Worked problems in nanobody binding to phosphoribosylformylglycinamidine synthase subunit PurQ

Target, bacterial phosphoribosylformylglycinamidine synthase subunit PurQ: MSQPRALVLRAAGTNCERETAWTLEQAGAEAEILHVNELLGDPDRLLLFHLLAIPGGFSYGDDLGSGVVFANQLRTRLKTQIEKFIESGKLMLGICNGFQVLLRAGLLTGRDVFDDPPRATLAWNMSGRYEDRWVDLRIVSEKTPFVSGRKVVSYPVAHAEGRFVAPDDVLDELEQDQQVVFQYVDAGGRPTQDYPANPNGASRAIAGICSKTGQVLGLMPHPERNIRPFHHPEWTRKRDLPAEASAKAGDGFELFQNAVRRAGQLVS
Starting nanobody, numbered sequentially along the chain: QVQLVESGGGLVQAGGSLRLSCAASGFTSPILTMAWYRQAPGKEREWVAAISVENGNTKYADSVKGRFTISRDNAKNTVYLQMNSLKPEDTAVYYCYVETYGDYWGQGTQVTVSA

Predicted starting complex, target first:
């Protein structure tokens, strides 16, 4: 069987690494959690893995601290290893603070592996507040192996700096190249700028993008927090009750299943 | 090209005050956030305070809340850090930081707080 190895990379202040690793293991990967300093001590260890996940969980306001430092370490001290990792067809995922890290590192907006300087970022929420709520998202593009099917999913958000911003020509480029993967939507499933369906004011309702090859995915909402039906606050109204009383995975689990399935194809 | 010029550092007694400033120039992309970081000898660089250019909202690290105030000159791209009730633990090189779509750093200014 093709059991891929997944690296969950943490820094000071990360707190979603156990949830992310657990979810990847439930999806069939062998997951390992490392602090970024451990990897910096032996950078070639990255190349033993098929999937790299950067979880969320920096404390409120710490995105400017730990996130900035972490992104710089990726683009400078791990540059060669990340280039080899991506050139080998391997996958990267950044969730919440991890999305911030990927954008600041230039790993999502480049023609090559790295965009230098980066051309997009996550700014302070338009409300000026920490947002802690559930949002509905439309999957707009299937360019990335992390998603399948154009549908609406629901994930929680928990951030103060989730507002995706970029120049209009970059936004046009992302749409044209099918790099926009997730958009915040209203009750009718339409992309929206309206609060609270768009909780942060993100340009063109962008909640997540992939790299040009689709191998790198970043998103602001937390799919790892909706892997079982009871995670959703309205699950009693959405509950699927099959005759055999089997439980259904939550909306977020499929993303990890898709990633592990694709990473499994790289195991030789 | 892009320049971040810090000033206002120096030596001060515990309990004293200093005001740092940073003049930002040469940016062709919009400035989104201005902030201060610090790095003590042998430690990692850490975030201190930030201000949103768009709406003036501020955030502070827990270690400086109530003692430090970040502010910005609306007519200029200049950010200030008013540091009151200074402690020896505040001794560090203080760096100006500007966020556009990328990250820009000043060269740093030394703050030394003697007991």

Every structure and every binding effect described here is computed, not measured.

Problem: The first mutant carries Y97M, in the nanobody's third binding loop, CDR3. In the starting design, Tyr97 lies against the target's Val68 and hydrogen-bonds to the target's Arg104. What happens when a flexible, nonpolar side chain replaces the aromatic one?

Solution: Predicted binding is improved, and Y97M is carried forward. Met97 makes only light contact with the target's Leu64, and the binder's Lys59 no longer packs on Tyr60 of the target. The listed contacts therefore shrink, and they do not explain the gain.

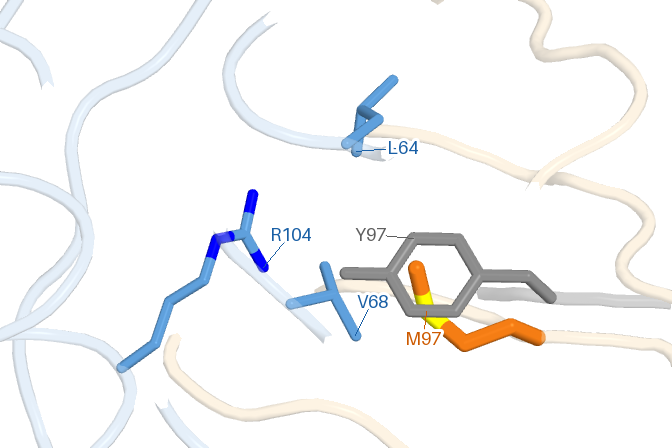
Close-up of Y97M with the target's Leu64, Val68 and Arg104; the old side chain is gray, the new one orange and the target's residues blue. Dashes in these pictures mark polar contacts in a single prediction; a bond that most other predictions lack is treated as absent in the text.

Problem: The next mutant combines S29D in CDR1 with E99Q in CDR3. Ser29 has no steady contact with the target. Glu99 forms a salt bridge with the target's Arg104 and a hydrogen bond with its Thr121. Does the pair of mutations help or hurt?

Solution: This mutant is expected to be a stronger binder than the best design so far, and it takes that place. Asp29 still has no steady target contact. Gln99 gives up the salt bridge, keeps the bond to Thr121 and adds one to the backbone of Leu122. A neutral amide probably suits this polar strand edge, but the two mutations come together, so neither can be credited alone.

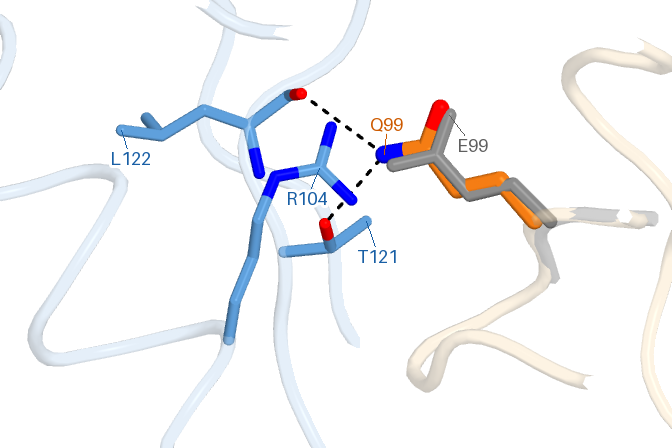
Close-up of E99Q with the target's Arg104, Thr121 and Leu122.

Problem: Position 99 changes again, by Q99Y. Gln99 hydrogen-bonds to the side chain of Thr121 and the backbone of Leu122, both on a target strand. Can a large aromatic ring with a hydroxyl group do the same work?

Solution: The mutant is predicted to bind far more weakly, so Gln99 stays. Tyr99 keeps a hydrogen bond to Thr121 and packs on Thr121 and Arg104, while the binder's Tyr101 also gains contact with Thr121. What disappears is the bond to the backbone of Leu122. The likely reason is that the bulky ring fits poorly where the slimmer amide reaches the strand, despite its added packing.

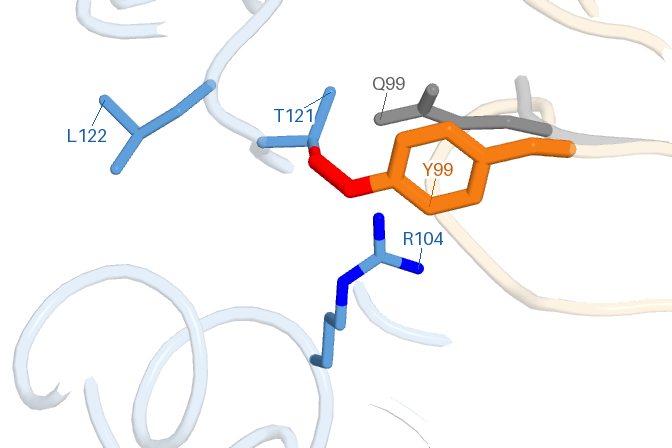
Close-up of Q99Y with the target's Arg104, Thr121 and Leu122.

Problem: Two CDR3 residues become asparagine, through Q99N and Y101N. Gln99 holds Thr121 and the backbone of Leu122. Tyr101 packs on a broad patch of the target: Arg119, Ala120, Val165, Ala166 and Pro167. What does the loop lose or gain with two short amides?

Solution: A large drop in predicted binding follows, and the mutant is set aside. Neither asparagine settles into a position the model is sure of, so no replacement contacts can be named. Asparagine is shorter than glutamine and lacks tyrosine's ring, which probably leaves both sites poorly filled. The separate costs cannot be told apart.

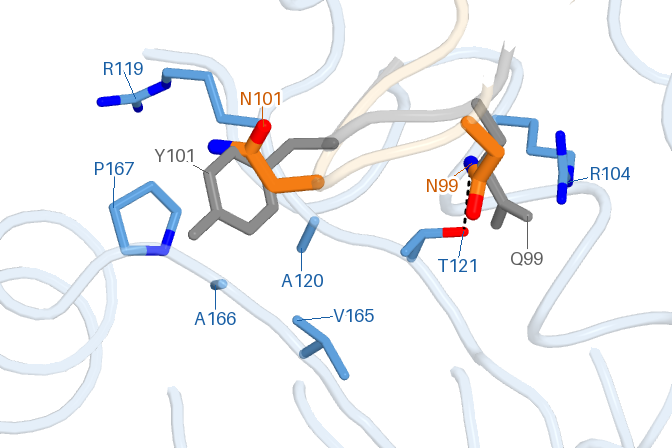
Close-up of Y101N and Q99N with the target's Arg104, Arg119, Ala120, Thr121, Val165, Ala166 and Pro167.

Problem: M97Y restores the original tyrosine while Q99L places a nonpolar side chain beside it. Met97 lightly touches Leu64, and Gln99 makes its two hydrogen bonds to Thr121 and Leu122. How does the combination fare?

Solution: It is expected to be a much weaker binder, and the best design so far is unchanged. Tyr97 regains its hydrogen bond to Arg104, but Leu99 has only light contact with Arg104, Thr121 and Leu122. Elsewhere, Ala50 and Lys59 gain packing on the target's Trp124 and Tyr60, while Tyr37 loses Val68. Leucine's side chain cannot hydrogen-bond, a plausible part of the loss, though M97Y may share in it.

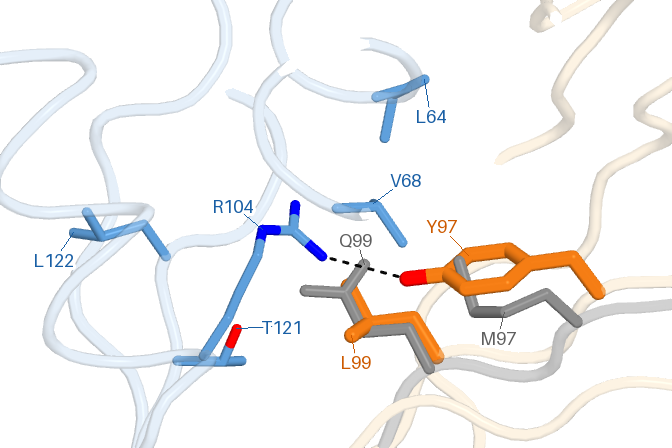
Close-up of Q99L and M97Y with the target's Leu64, Val68, Arg104, Thr121 and Leu122.

Problem: Y101D is tested by itself. Tyr101 covers Arg119, Ala120, Val165, Ala166 and Pro167 of the target. Can a small, negatively charged side chain stand in for it, perhaps by drawing on the nearby arginine?

Solution: Predicted binding is greatly reduced, and Tyr101 remains. Asp101 has no reliably placed position, and no contact with Arg119 is seen. The likely reason is the loss of a broad aromatic surface from a largely nonpolar patch.

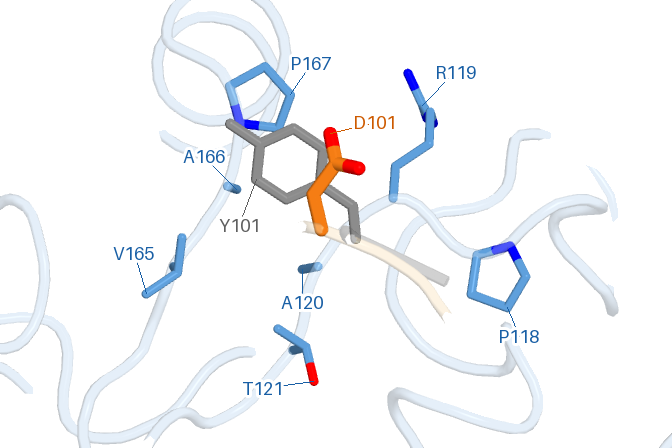
Close-up of Y101D with the target's Pro118, Arg119, Ala120, Thr121, Val165, Ala166 and Pro167.

Problem: Attention moves to CDR2, where N57P replaces a polar side chain with a rigid ring. Asn57 packs on the target's Trp124. Does proline keep that contact, and does it matter?

Solution: Predicted binding is essentially unchanged, and the mutation is not carried forward. Pro57 still packs on Trp124 and adds Gly128, while Ala50 also gains packing on Trp124. The likely reading is that contact with the tryptophan can come from either side chain, and the extra touches add little.

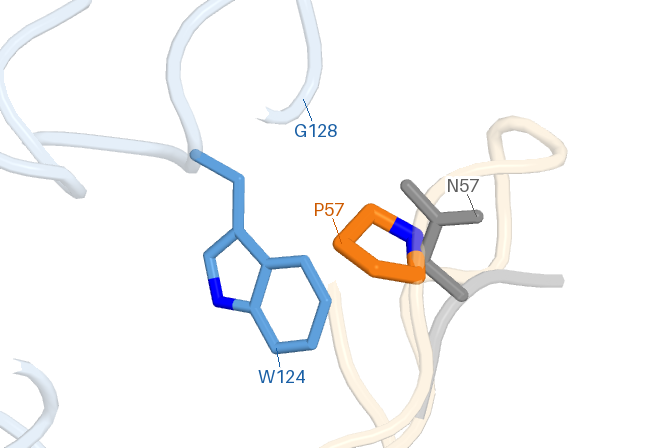
Close-up of N57P with the target's Trp124 and Gly128.

Problem: A50M enlarges a small CDR2 side chain. Ala50 only grazes the target's Leu64 and Trp124. What does a longer, flexible, nonpolar side chain do here?

Solution: The mutant is predicted to bind more tightly, and A50M joins the best design so far. Met50 packs firmly on both Leu64 and Trp124. Around it, Thr33 gains a hydrogen bond to Trp124, and Tyr37 trades its contacts with Leu64 for packing on Gly65 and a bond to that residue's backbone; Trp47 also leaves Leu64. The gain probably comes from the larger nonpolar surface Met50 offers to a leucine and a tryptophan.

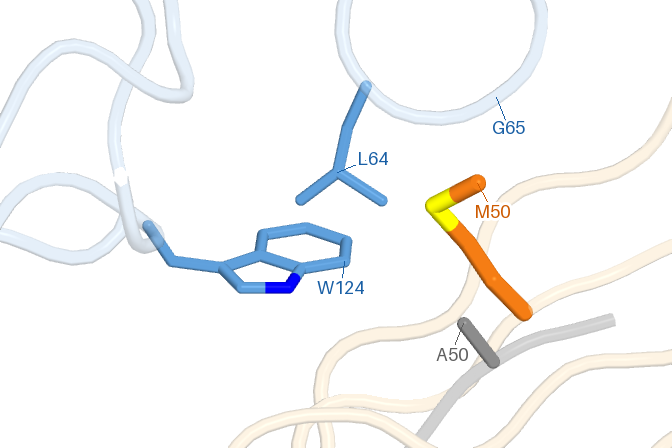
Close-up of A50M with the target's Leu64, Gly65 and Trp124.

Problem: Two small adjustments are made together in CDR3, T100A and D103E. Thr100 lightly touches Thr121. Asp103 forms a salt bridge with Arg104 and packs on Val68. Is one extra carbon in the acid harmless if the charge is kept?

Solution: This mutant is expected to be a far weaker binder, and both mutations are dropped. Glu103 keeps the salt bridge and even packs on Arg104 as well as Val68; Ala100 still brushes Thr121. Yet Thr33 loses its bond to Trp124, and Tyr37 loses Val68 and Val69 while regaining Leu64. The longer acid may disturb its surroundings, but T100A could contribute too.

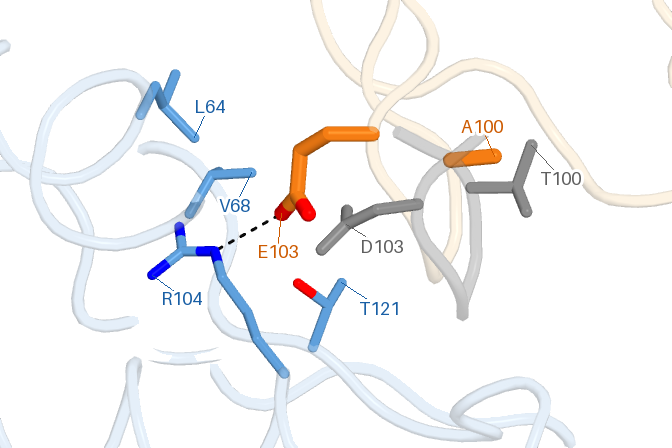
Close-up of D103E and T100A with the target's Leu64, Val68, Arg104 and Thr121.

Problem: M97L comes with Y101W. Met97 lightly touches Val68 and Arg104, while Tyr101 now packs on Arg119, Val165, Ala166 and Pro167. Will a larger aromatic ring at 101 serve as well as tyrosine?

Solution: Predicted binding falls sharply, so neither mutation is kept. Leu97 packs on Val68, and Trp101 touches the same four residues as Tyr101 did. The contacts do not explain the loss. Tryptophan's greater bulk may fit less well, but M97L is present as well.

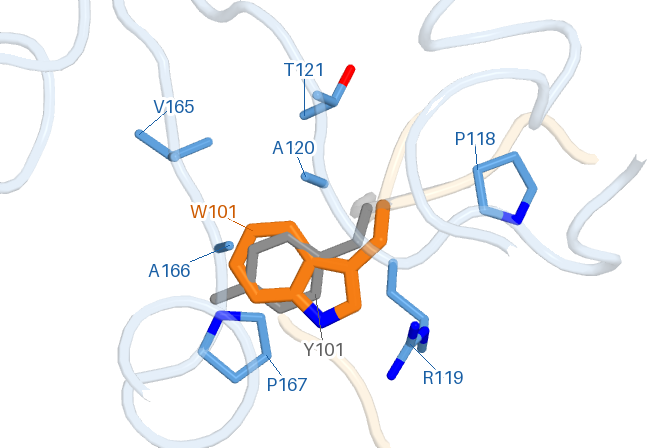
Close-up of Y101W with the target's Pro118, Arg119, Ala120, Thr121, Val165, Ala166 and Pro167.

Problem: T33A removes a hydroxyl group from CDR1. Thr33 hydrogen-bonds to the target's Trp124. How much does that bond contribute?

Solution: No real change in predicted binding results, and Thr33 is retained. Ala33 makes no steady contact with the target, and Trp47 loses its packing on Asp62. The bond seems to add little, perhaps because Trp124 is held by several other binder residues.

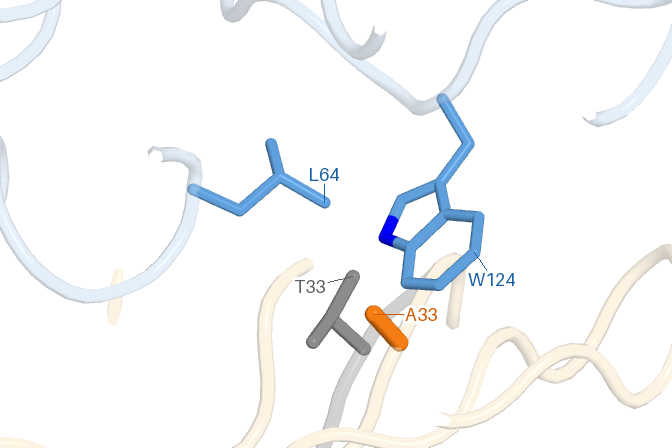
Close-up of T33A with the target's Leu64 and Trp124.

Problem: L32K puts a positive charge in CDR1. Leu32 lies in light contact with Thr121, Ala123 and Val165 of the target. Does a longer, charged side chain improve on it?

Solution: The mutant is predicted to bind more weakly, and Leu32 stays. Lys32 packs on Thr121 and Val165, so contact is not what is missing. A likely cost is placing a charge beside mainly nonpolar neighbors without a listed partner to balance it.

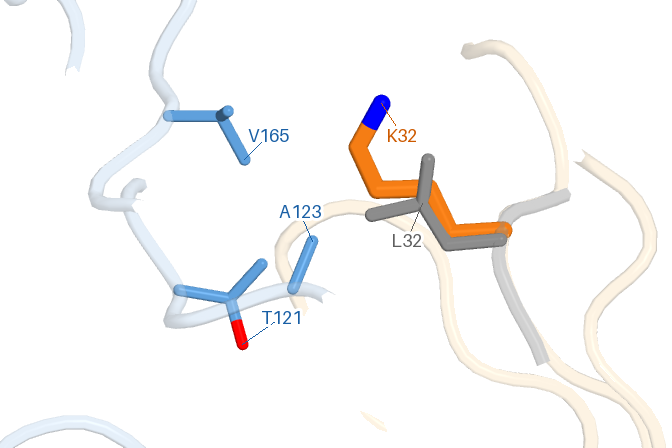
Close-up of L32K with the target's Thr121, Ala123 and Val165.

Problem: Q99H and Y101L alter both key CDR3 sites. Gln99 packs on Arg104 and bonds to Thr121 and the backbone of Leu122; Tyr101 packs on Arg119, Val165, Ala166 and Pro167. Can histidine and leucine share the task?

Solution: Predicted binding is reduced, and the best design so far stands. His99 bonds to and packs on both Arg104 and Thr121 but loses Leu122. Leu101 reaches only Arg119 and Pro167. Thr33 and Met50 also lose contacts with Trp124. Leucine's smaller, non-aromatic surface probably covers the patch less well, though the effects of the two mutations remain mixed.

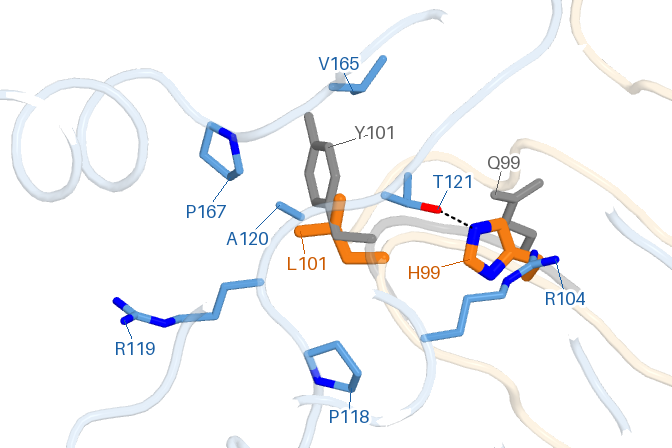
Close-up of Y101L and Q99H with the target's Arg104, Pro118, Arg119, Ala120, Thr121, Val165 and Pro167.

Problem: Y101R is a single mutation. Tyr101 packs on Arg119, Val165, Ala166 and Pro167. Would a long, positively charged side chain find a place on this patch?

Solution: It is expected to bind far more weakly, and Tyr101 is kept. Arg101 has no dependable modelled position. Losing the ring from a mostly nonpolar patch is the likely reason, with the target's own Arg119 offering no attraction to a like charge.

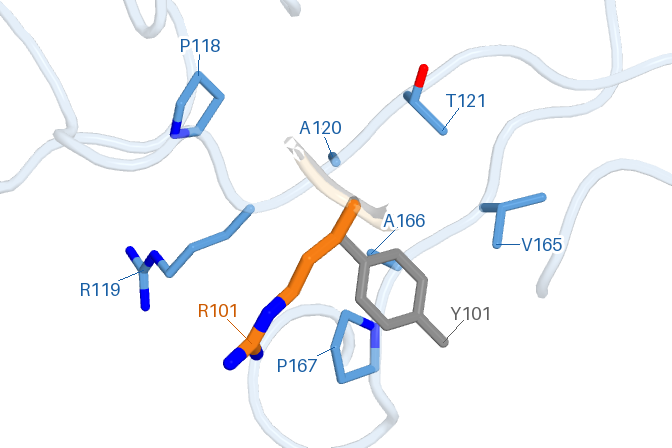
Close-up of Y101R with the target's Pro118, Arg119, Ala120, Thr121, Val165, Ala166 and Pro167.

Problem: Y101R now appears with T58S in CDR2. Thr58 lightly touches Trp124, and Tyr101 makes the same four contacts as before. Does the pairing alter the picture?

Solution: The mutant is again predicted to be a much weaker binder, and it is rejected. Neither Ser58 nor Arg101 is placed with confidence. The loss of Tyr101 is probably enough to account for this, since Y101R alone also has a large cost; the effect of T58S stays unknown.

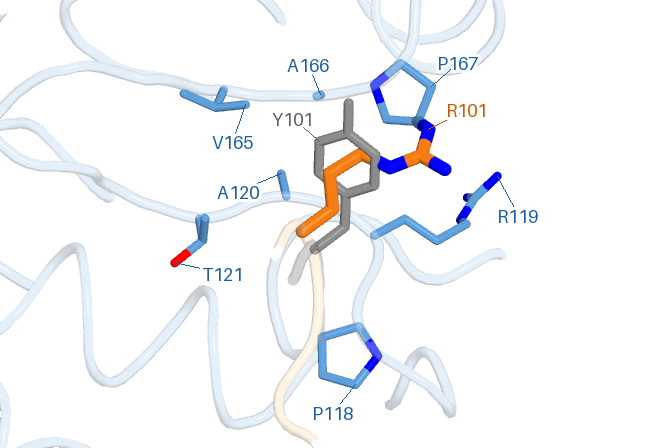
Close-up of Y101R, from the mutant that also carries T58S, with the target's Pro118, Arg119, Ala120, Thr121, Val165, Ala166 and Pro167.

Problem: M97L is paired with Y101G. Met97 lightly touches Val68 and Arg104, while Tyr101 packs on Arg119, Val165, Ala166 and Pro167. What follows when position 101 has no side chain beyond a hydrogen?

Solution: Predicted binding is much reduced, and the best design so far is left as it was. Neither new residue has a confident position. Glycine cannot supply the ring's surface, the probable main loss, although M97L is not isolated.

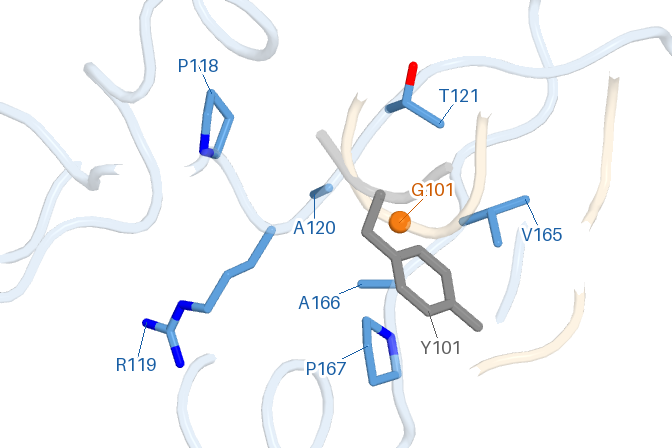
Close-up of Y101G with the target's Pro118, Arg119, Ala120, Thr121, Val165, Ala166 and Pro167.

The overall best is the design carrying Y97M, S29D, E99Q and A50M, predicted to bind far more tightly than the starting nanobody.

Final nanobody: QVQLVESGGGLVQAGGSLRLSCAASGFTDPILTMAWYRQAPGKEREWVAMISVENGNTKYADSVKGRFTISRDNAKNTVYLQMNSLKPEDTAVYYCMVQTYGDYWGQGTQVTVSA

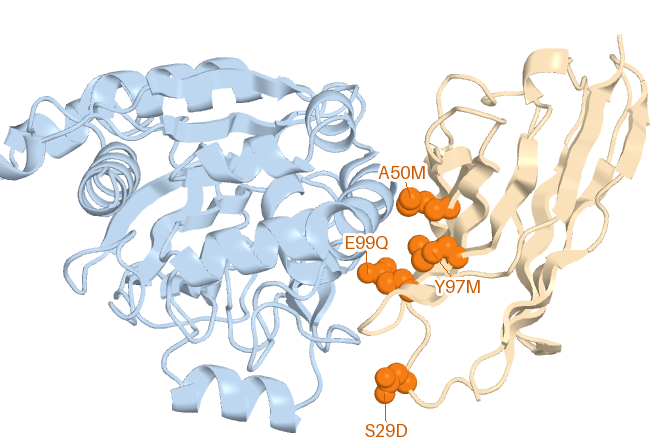
The whole final complex, with the target pale blue, the binder pale orange and the side chains that differ from the start shown as orange spheres.

The predictions favor a binder that keeps tyrosine at 101, against the target's Arg119, Val165, Ala166 and Pro167. Aspartate and arginine each cost much there on their own, and no other replacement tried, always in company, does well. Position 99 wants a neutral, slender side chain that hydrogen-bonds to Thr121 and the backbone of Leu122; glutamine serves, while tyrosine is too costly. Position 50 favors a long nonpolar side chain against Leu64 and Trp124. At 97, methionine is preferred to tyrosine, for reasons the contacts do not show. Asp103 pairs with Arg104 and is best left alone, though the evidence against glutamate is shared with T100A. Position 32 should stay nonpolar rather than take lysine. Positions 33 and 57 are tolerant, at least of alanine and proline respectively. Glu54 and Lys59, modelled in salt bridges with the target's Arg163 and Glu161, are untested but sensible to keep. Above all, avoid trading the aromatic ring at 101 for charge, and do not assume that more contacts mean tighter predicted binding.